Student: The target is the bacterial thiamine biosynthesis protein ThiS: MQVKLRNPKREIEMRGGKTVNRLLDDLELVRESHLVICNGTLVPGDAKLGDDDVIEIRPVISGG

The starting antibody Fv is: VH: EVQLVQSGAEVKKPGSSVKVSCKASGGNFRDYYISWVRQAPGQGLEWMGGIVIIDGDTNYAQKFQGRVTITADESTSTAYMELSSLRSEDTAVYYCARGPPTNPFYLDSWGQGTLVTVSS VL: NFMLTQPHSVSESPGKTVTISCTRSSGSIGVFFVYWYQQRPGSAPTTVIYRDDKRPSGVPDRFSGSIDSSSNSASLTISGLKTEDEADYYCQSLGTYETGIVFGGGTKLTVL

Structure prediction before any mutation:
């Protein structure tokens, strides 16, 4: 799966076959502070992600 | 079908800088990630840094932070790597390499290499 | 930050099988894909394995890649060794955005 990140903006390629929460854990990102968008749709932590999905991970906006 | 053509070999003195060019043809240049990888004589491959062409974001290996600058010119489809404060241990072949749009870190095309010799 | 450790050299006879290991020092080998490059003397590297176990067009099926999570390592296996396989081989994996691309130290394959 293609994973698009912020701070800094970058793209990485990772294996799918995992949940959103597992993806965040694998990237050492805090679950509560990130939103995950799969193929243009916001998805919950238990959503399963596949090898060909396009993922965007955004930090939760906290006023600054 | 993507070709990366690098500038010619250079001989430099210690303390100077070198700027190596990498002209890309084929594909859509702005969609690529360009990496710079060097190889000292008889040694392994060493990643120096890279650039996301479309927005100019750079990432540098810690070893080269402060000495390397990677840039790109979309109008000429050319990436550049400049290494400053050269030392004899910087003598190496310098490669540019390209990742596909879906995987910027898969180096699927390589330039021919540019020998940079640092000697007094 | 992490390292990929390869044996310095391996050798085997024509027609035999060789396996080149690539051990990741920190983080799980299973999170990011592993890539393998072949470099013949005087040439730029070329890809022989991408995404752990896939071959680019033109790479013979005697080249295979695998991942072993229990040893935190990847392997390149070359069966039916030919003299033309004599080259240096590098594994590569992705790091965090701070480290970027990491190459293994390289393995010189000699075909005796």
């Amino acid at each position: 799966m293609q994973v698009k990140l912020r701070n800094p903006k970058r793209e990485i390629e990772m294996r799918g076959g995992k949940t959103v929460n597992r993806l965040l854990d694998d990237l050492e990102l805090v679950r509560e502070s990130h939103l995950v968008i799969c193929n243009g749709t916001l998805v919950p932590g238990d959503a399963k992600l596949g090898d060909d999905d396009v993922i965007e991970i955004r930090p939760v906006i906290s006023g600054g | 079908e993507v070709q990366l053509v690098q500038s010619g070999a250079e001989v430099k003195k210690p303390g100077s800088s070198v700027k190596v060019s990498c002209k890309a043809s084929g594909g859509n240049f702005r969609d690529y990630y360009i990496s710079w990888v060097r190889q000292a004589p008889g040694q392994g491959l060493e990643w120096m840094g890279g650039i996301v062409i479309i927005d100019g974001d750079t990432n540098y290996a810690q070893k080269f932070q402060g000495r390397v600058t990677i840039t790109a010119d979309e109008s000429t489809s050319t990436a550049y790597m400049e290494l400053s404060s050269l030392r004899s241990e910087d003598t190496a072949v310098y490669y540019c390499a390209r990742g596909p749009p879906t995987n910027p870190f898969y180096l699927d095309s390589w330039g021919q290499g540019t020998l940079v010799t640092v000697s007094s | 930050n992490f390292m990929l450790t390869q044996p310095h050299s391996v050798s085997e006879s024509p027609g035999k099988t060789v396996t080149i290991s690539c051990t990741r020092s920190s983080g799980s080998i299973g999170v990011f894909f592993v890539y393998w490059y072949q470099q013949r003397p005087g040439s730029a590297p070329t890809t022989v394995i991408y995404r752990d176990d896939k071959r680019p067009s033109g790479v013979p099926d005697r080249f295979s890649g695998s991942i072993d999570s229990s040893s935190n390592s990847a392997s390149l296996t070359i069966s039916g060794l030919k003299t033309e396989d004599e080259a240096d081989y590098y594994c590569q994996s992705l790091g965090t955005y701070e480290t970027g691309i990491v190459f293994g130290g390289g393995t010189k394959l000699t075909v005796l």

Where is the site?

Tutor: It centres on the target's K9 to M14 strand and R15, with M1, Q2, K18, D26 to E28, D51 and D52 nearby. Target residues have no prefix, while H: and L: mark the binder's heavy and light chains, each numbered sequentially. All structures and binding effects here are model predictions, not experimental findings.

Student: The starting design is our template. What of L:F33D with L:R51K? L:F33 lies against E13, M14 and R15, and L:R51 forms a salt bridge with E13.

Tutor: The pair is predicted to be damaging, with no reliable placement on the target. Replacing a ring with an acid beside E13 may cause repulsion, though neither change is isolated.

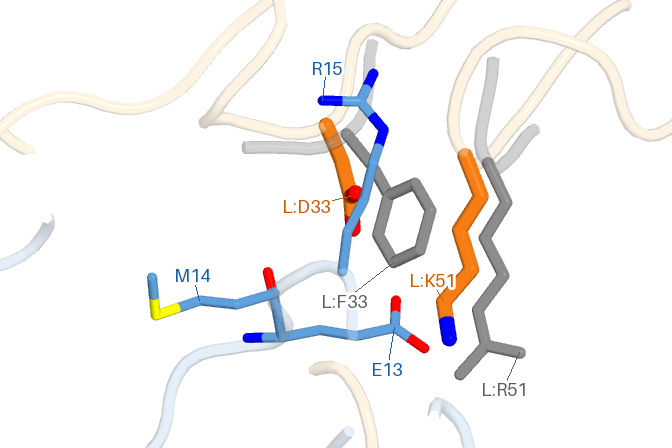
L:F33D and L:R51K overlaid on the template's pose near E13, M14 and R15, with old side chains gray, new ones orange and target residues blue. The close-ups each come from a single predicted structure, whose polar contacts are dashed; only those that persist from model to model count as bonds in the text.

Student: And H:N28T with L:Y97S? H:N28 has no lasting contact, and L:Y97 rests on R10.

Tutor: They are predicted to be tolerated, without gain, so the template stays. H:T28 makes no lasting contact either, and L:S97 only grazes R10, suggesting that the ring's packing matters little here.

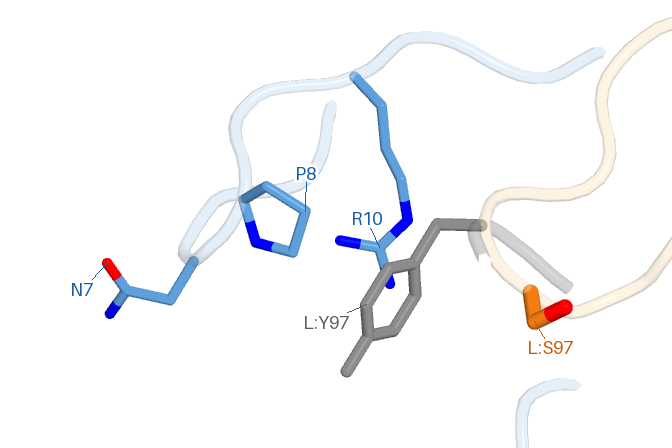
L:Y97S near N7, P8 and R10.

Student: What about H:T102Q with L:D52Y? H:T102 brushes Q2, and L:D52 forms a salt bridge with R15.

Tutor: This candidate is less likely to bind, by the model, and its position is uncertain. Tyrosine lacks the charge that pairs with R15, a plausible cause.

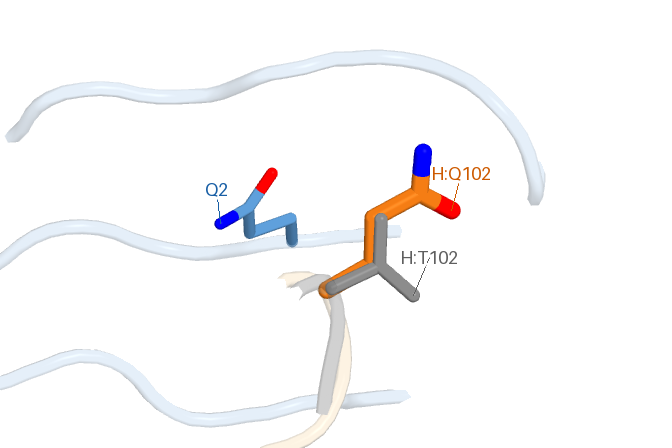
H:T102Q overlaid on the template's pose near Q2.

Student: Suppose L:V31L, where valine touches D26, comes with L:D52N at the R15 salt bridge?

Tutor: That is predicted to be damaging, and no dependable arrangement emerges. Asparagine keeps aspartate's shape, so the missing charge may matter.

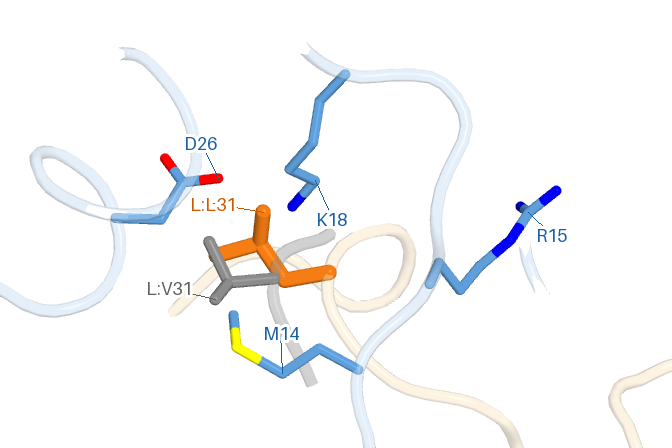
L:V31L near M14, R15, K18 and D26.

Student: And L:D52N with H:P104D, where proline just reaches E11?

Tutor: Binding is less likely, by the model, with no clear placement. Besides neutralising the partner of R15, this puts an acid near E11, which may repel it.

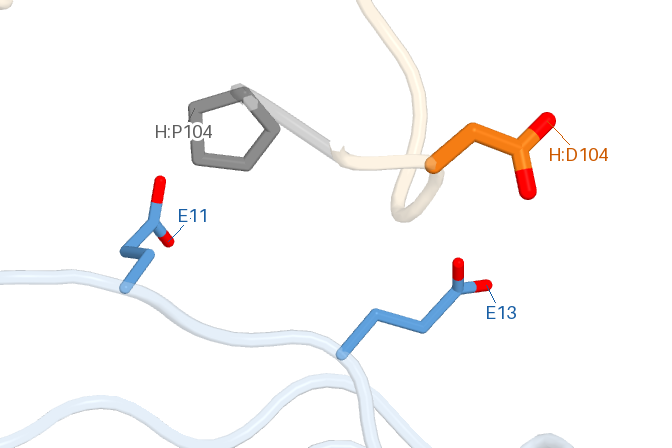
H:P104D overlaid on the template's pose near E11 and E13.

Student: How about L:R51N with L:L94R? L:R51 pairs with the charge of E13, and L:L94 leans on that residue.

Tutor: The changes are predicted to be damaging, leaving the contacts unresolved. Asparagine cannot keep the salt bridge, and arginine may be too long for position L:94.

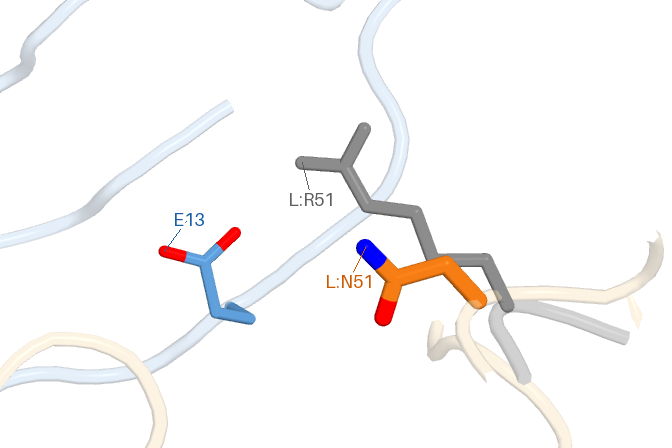
L:R51N near E13.

Student: What if L:D52N accompanies H:D57E, where aspartate skims K9?

Tutor: This candidate is less likely to bind, by the model, and has no settled position. Every pairing that removes L:D52 fares worse, which implicates its salt bridge to R15.

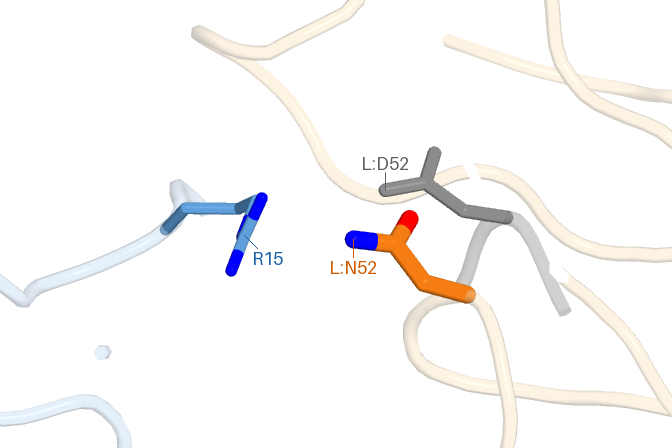
L:D52N near R15.

Student: What of H:P104I with L:V31L? The proline grazes E11, and the valine contacts D26.

Tutor: They are predicted to be strongly advantageous, and this becomes the template. H:I104 sits against Q2 and E11, with a backbone hydrogen bond to Q2. L:L31 touches M14 and D26, and its backbone bonds to that of R15, while H:N103 stops resting on E13. Larger hydrophobic side chains probably fill the interface better, though the credit cannot be divided. The earlier setback with L:V31L may therefore reflect L:D52N.

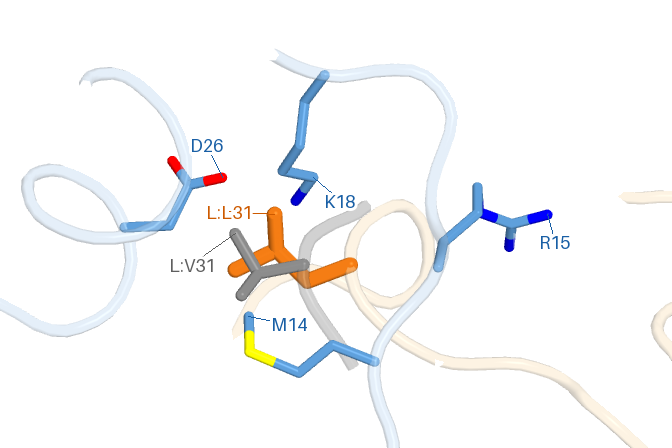
L:V31L beside M14, R15, K18 and D26.

Student: And L:G30Q with L:T96I? The backbone of L:G30 hydrogen-bonds to R15, and L:T96 meets target L27.

Tutor: This candidate is more likely to bind, by the model, and both changes join the template. The same contacts persist, so they don't explain the gain, although isoleucine may better suit the nonpolar L27.

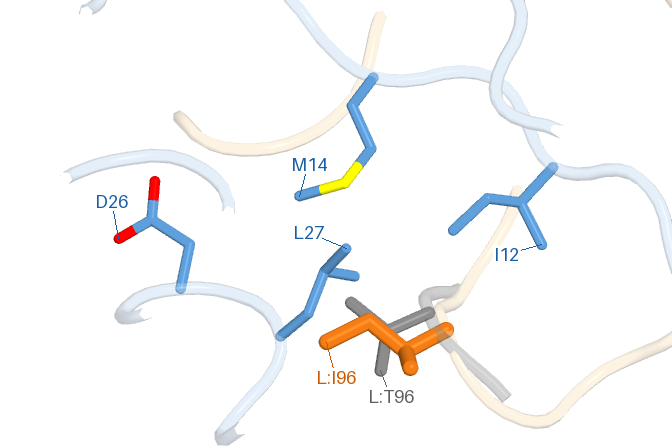
L:T96I near target I12, M14, D26 and L27.

Student: What about H:F105Y with L:Q30W? H:F105 covers E11 and I12, and L:Q30 has that backbone bond to R15.

Tutor: The combination is predicted to be damaging. L:W30 keeps the bond and adds packing against R15, but H:Y105 retains only I12. The added hydroxyl may disturb the ring's fit.

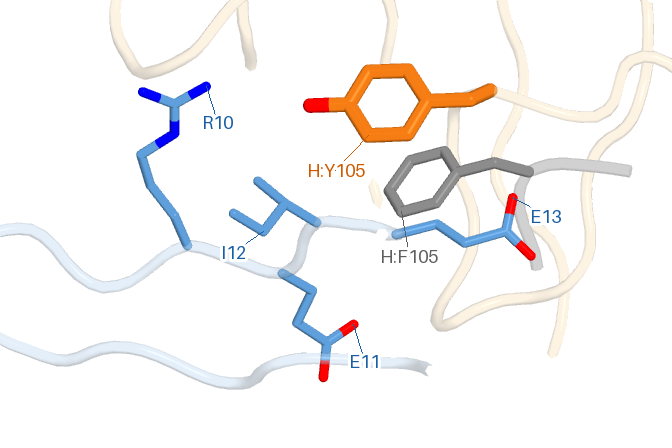
H:F105Y near R10, E11, I12 and E13.

Student: Consider L:R51K with L:G95N. L:R51 now forms salt bridges with target E13 and D52, and touches target D51, hydrogen-bonding to its backbone. L:G95 brushes I12.

Tutor: Binding becomes less likely, by the model, and the binder shifts. L:K51 holds only E13, and L:N95 has no stable contact. H:N103 and H:I104 gain bonds to the target's backbone, but H:I104 loses its packing and H:D57 its salt bridge to K9. Arginine's broad charged tip probably links these acids as lysine cannot.

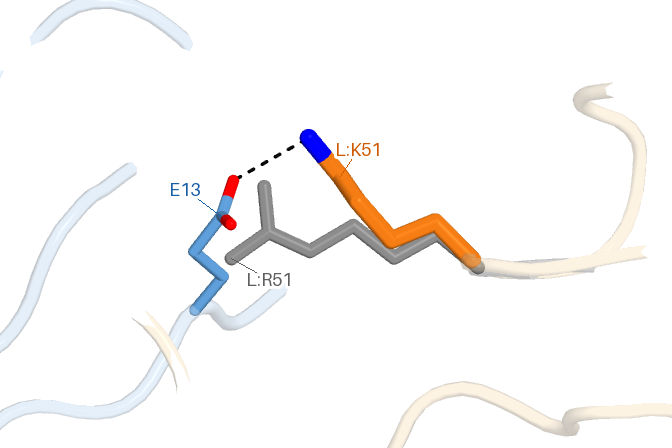
L:R51K near E13, with the template overlaid on the new pose.

Student: And H:I104N with H:F105Y? The isoleucine lies on Q2 and E11, the phenylalanine on E11 and I12.

Tutor: These are predicted to be damaging. H:N104 hardly reaches Q2 and E11, H:Y105 trades packing for a hydrogen bond to the E11 backbone, and the K9 salt bridge disappears. This patch seems to prefer nonpolar bulk despite its polar residues.

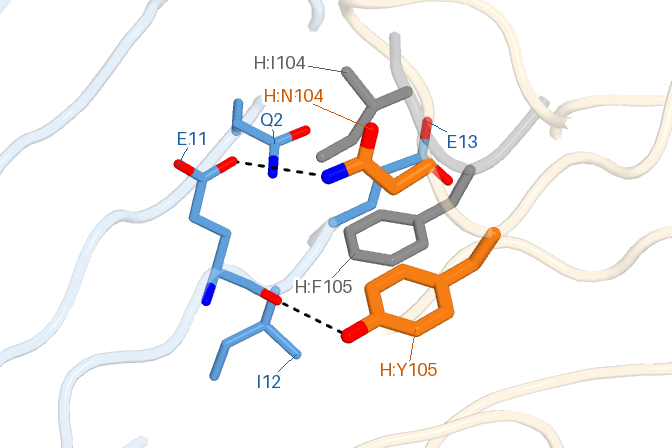
H:F105Y and H:I104N near Q2, E11, I12 and E13.

Student: What of H:P101G with L:R51Y? The proline skims Q2, while the arginine engages target E13, D51 and D52.

Tutor: This candidate is far less likely to bind, by the model, and cannot be placed reliably. Losing the positive charge among those acids is a likely cause, and glycine may also loosen the loop.

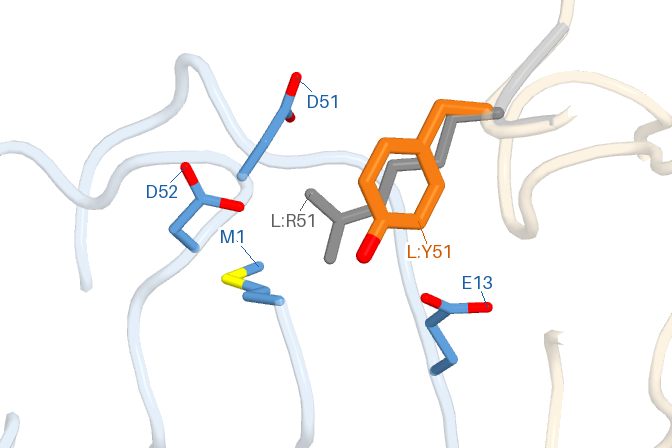
L:R51Y overlaid on the template's pose near target M1, E13, D51 and D52.

Student: How about H:P101L, at that same proline, with L:L94S, where leucine rests on E13?

Tutor: The pair is predicted to be highly advantageous and enters the template. H:L101 makes a backbone hydrogen bond to Q2, and L:S94 still touches E13 while bonding to its backbone. The backbones of H:T58 and H:I104 gain bonds to K9 and Q2 respectively, and L:I96 reaches M14. A small hydroxyl may suit the strand's backbone, and removing proline may let the heavy loop adjust, but neither change is isolated.

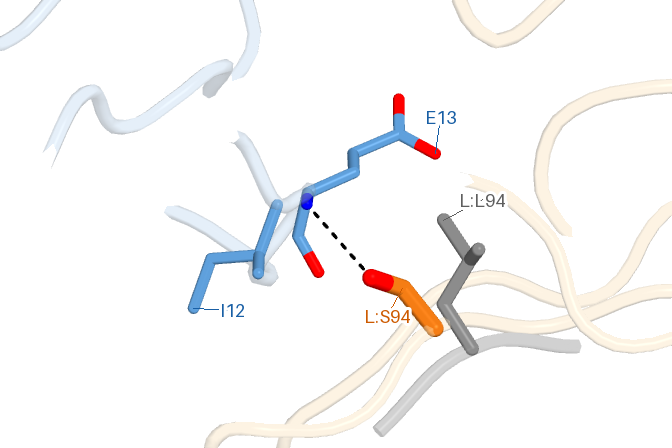
L:L94S near I12 and E13.

Student: And H:D57L with H:F105L? H:D57 forms the salt bridge with K9, and H:F105 spans Q2, E11, I12 and E13.

Tutor: They are predicted to be damaging. H:L57 touches K9 and R10 without pairing charges, and H:L105 keeps only E13, adding a backbone bond. H:D55 takes over K9 but sits near the like-charged E11, while H:T58 and H:L101 lose their bonds. Reduced coverage and repulsion could both contribute.

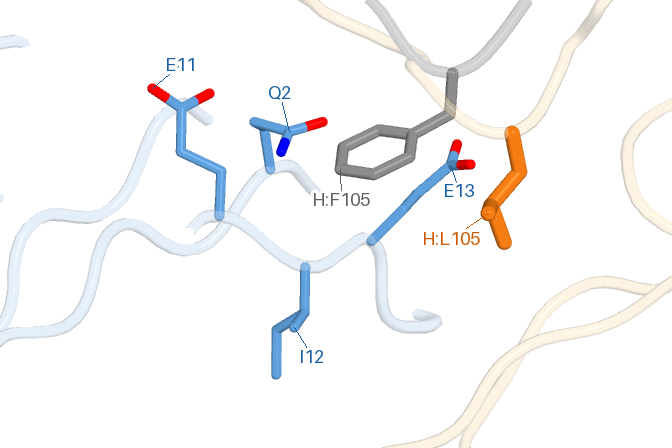
H:F105L near Q2, E11, I12 and E13.

Student: What if H:D57S, at the K9 salt bridge, comes with L:I96L? L:I96 contacts target M14, L27 and E28, and its backbone bonds to R10.

Tutor: Binding is less likely, by the model. H:S57 has no persistent contact, and L:L96 keeps R10 and M14 but loses L27 and E28. Both the charge and isoleucine's branching may matter.

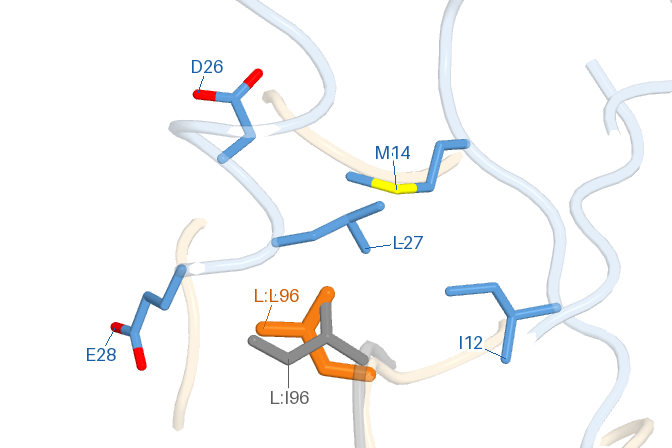
L:I96L near target I12, M14, D26, L27 and E28.

Student: What about L:F33I with L:G95F? L:F33 lies across target E13, M14, R15 and D51, and L:G95 grazes I12.

Tutor: This is predicted to be severely damaging. L:I33 loses D51, and L:F95 still only grazes I12. Despite new contacts from H:T102 and L:I29, L:S94 lets go of E13 and H:T58 of K9. Bulk in place of glycine may displace the neighbouring serine, compounding the loss of the L:F33 ring.

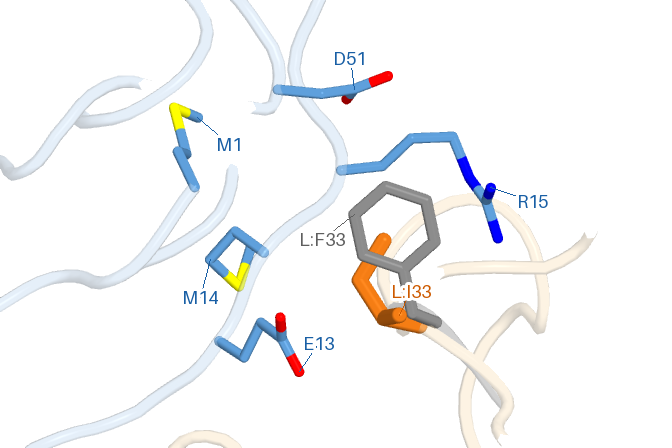
L:F33I near target M1, E13, M14, R15 and D51.

Student: And L:F33L, at that same ring, with L:T99I? L:T99 touches R10 and hydrogen-bonds to the E11 backbone.

Tutor: This candidate is less likely to bind, by the model. L:L33 keeps only E13 and R15, and L:I99 makes no lasting contact. H:N103 and L:I29 gain backbone bonds, but H:T58, L:S94 and L:I96 lose contacts. Leucine probably covers less than the flat ring, and isoleucine lacks threonine's hydroxyl.

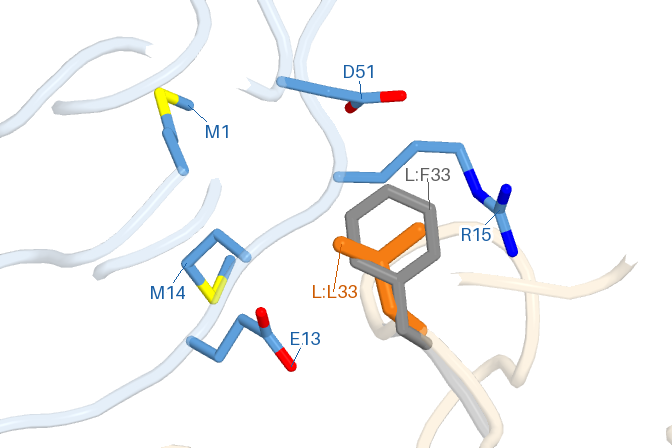
L:F33L near target M1, E13, M14, R15 and D51.

Student: Which design is best overall?

Tutor: The template carrying H:P101L, H:P104I, L:G30Q, L:V31L, L:L94S and L:T96I. By the model, it is far more likely to bind than the start, and its interface is confidently predicted: VH: EVQLVQSGAEVKKPGSSVKVSCKASGGNFRDYYISWVRQAPGQGLEWMGGIVIIDGDTNYAQKFQGRVTITADESTSTAYMELSSLRSEDTAVYYCARGPLTNIFYLDSWGQGTLVTVSS VL: NFMLTQPHSVSESPGKTVTISCTRSSGSIQLFFVYWYQQRPGSAPTTVIYRDDKRPSGVPDRFSGSIDSSSNSASLTISGLKTEDEADYYCQSSGIYETGIVFGGGTKLTVL

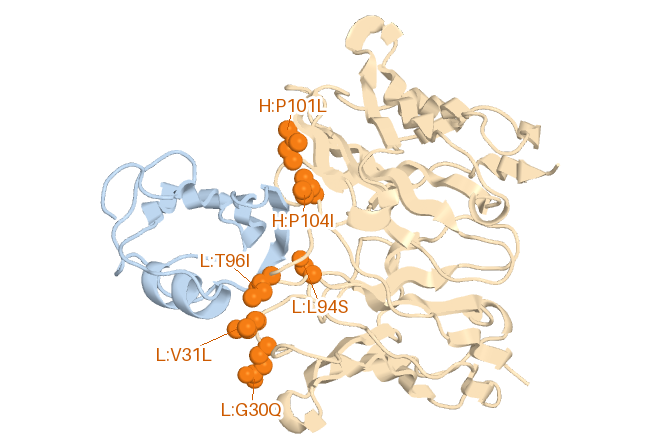
The final complex, with the target pale blue, the binder pale orange and side chains that differ from the start as orange spheres.

Student: So what does this target want from a binder?

Tutor: The predictions favor matched charges: arginine at L:51 for target E13 and D52, aspartate at L:52 for R15, and aspartate at H:57 for K9. They favor phenylalanines at L:33 and H:105 across the strand, with aliphatic bulk at H:104 against Q2 and E11, L:31 against D26, and L:96 against M14 and L27. The small hydroxyl residues L:S94 and L:T99 bond to the strand's backbone, while the backbone of H:L101 reaches Q2.

Because the changes come in pairs, each preference is an inference. Still, the predictions argue against neutralising those charges, substituting lysine for L:R51, shrinking either ring, adding polarity at H:104 or H:105, or enlarging L:G95.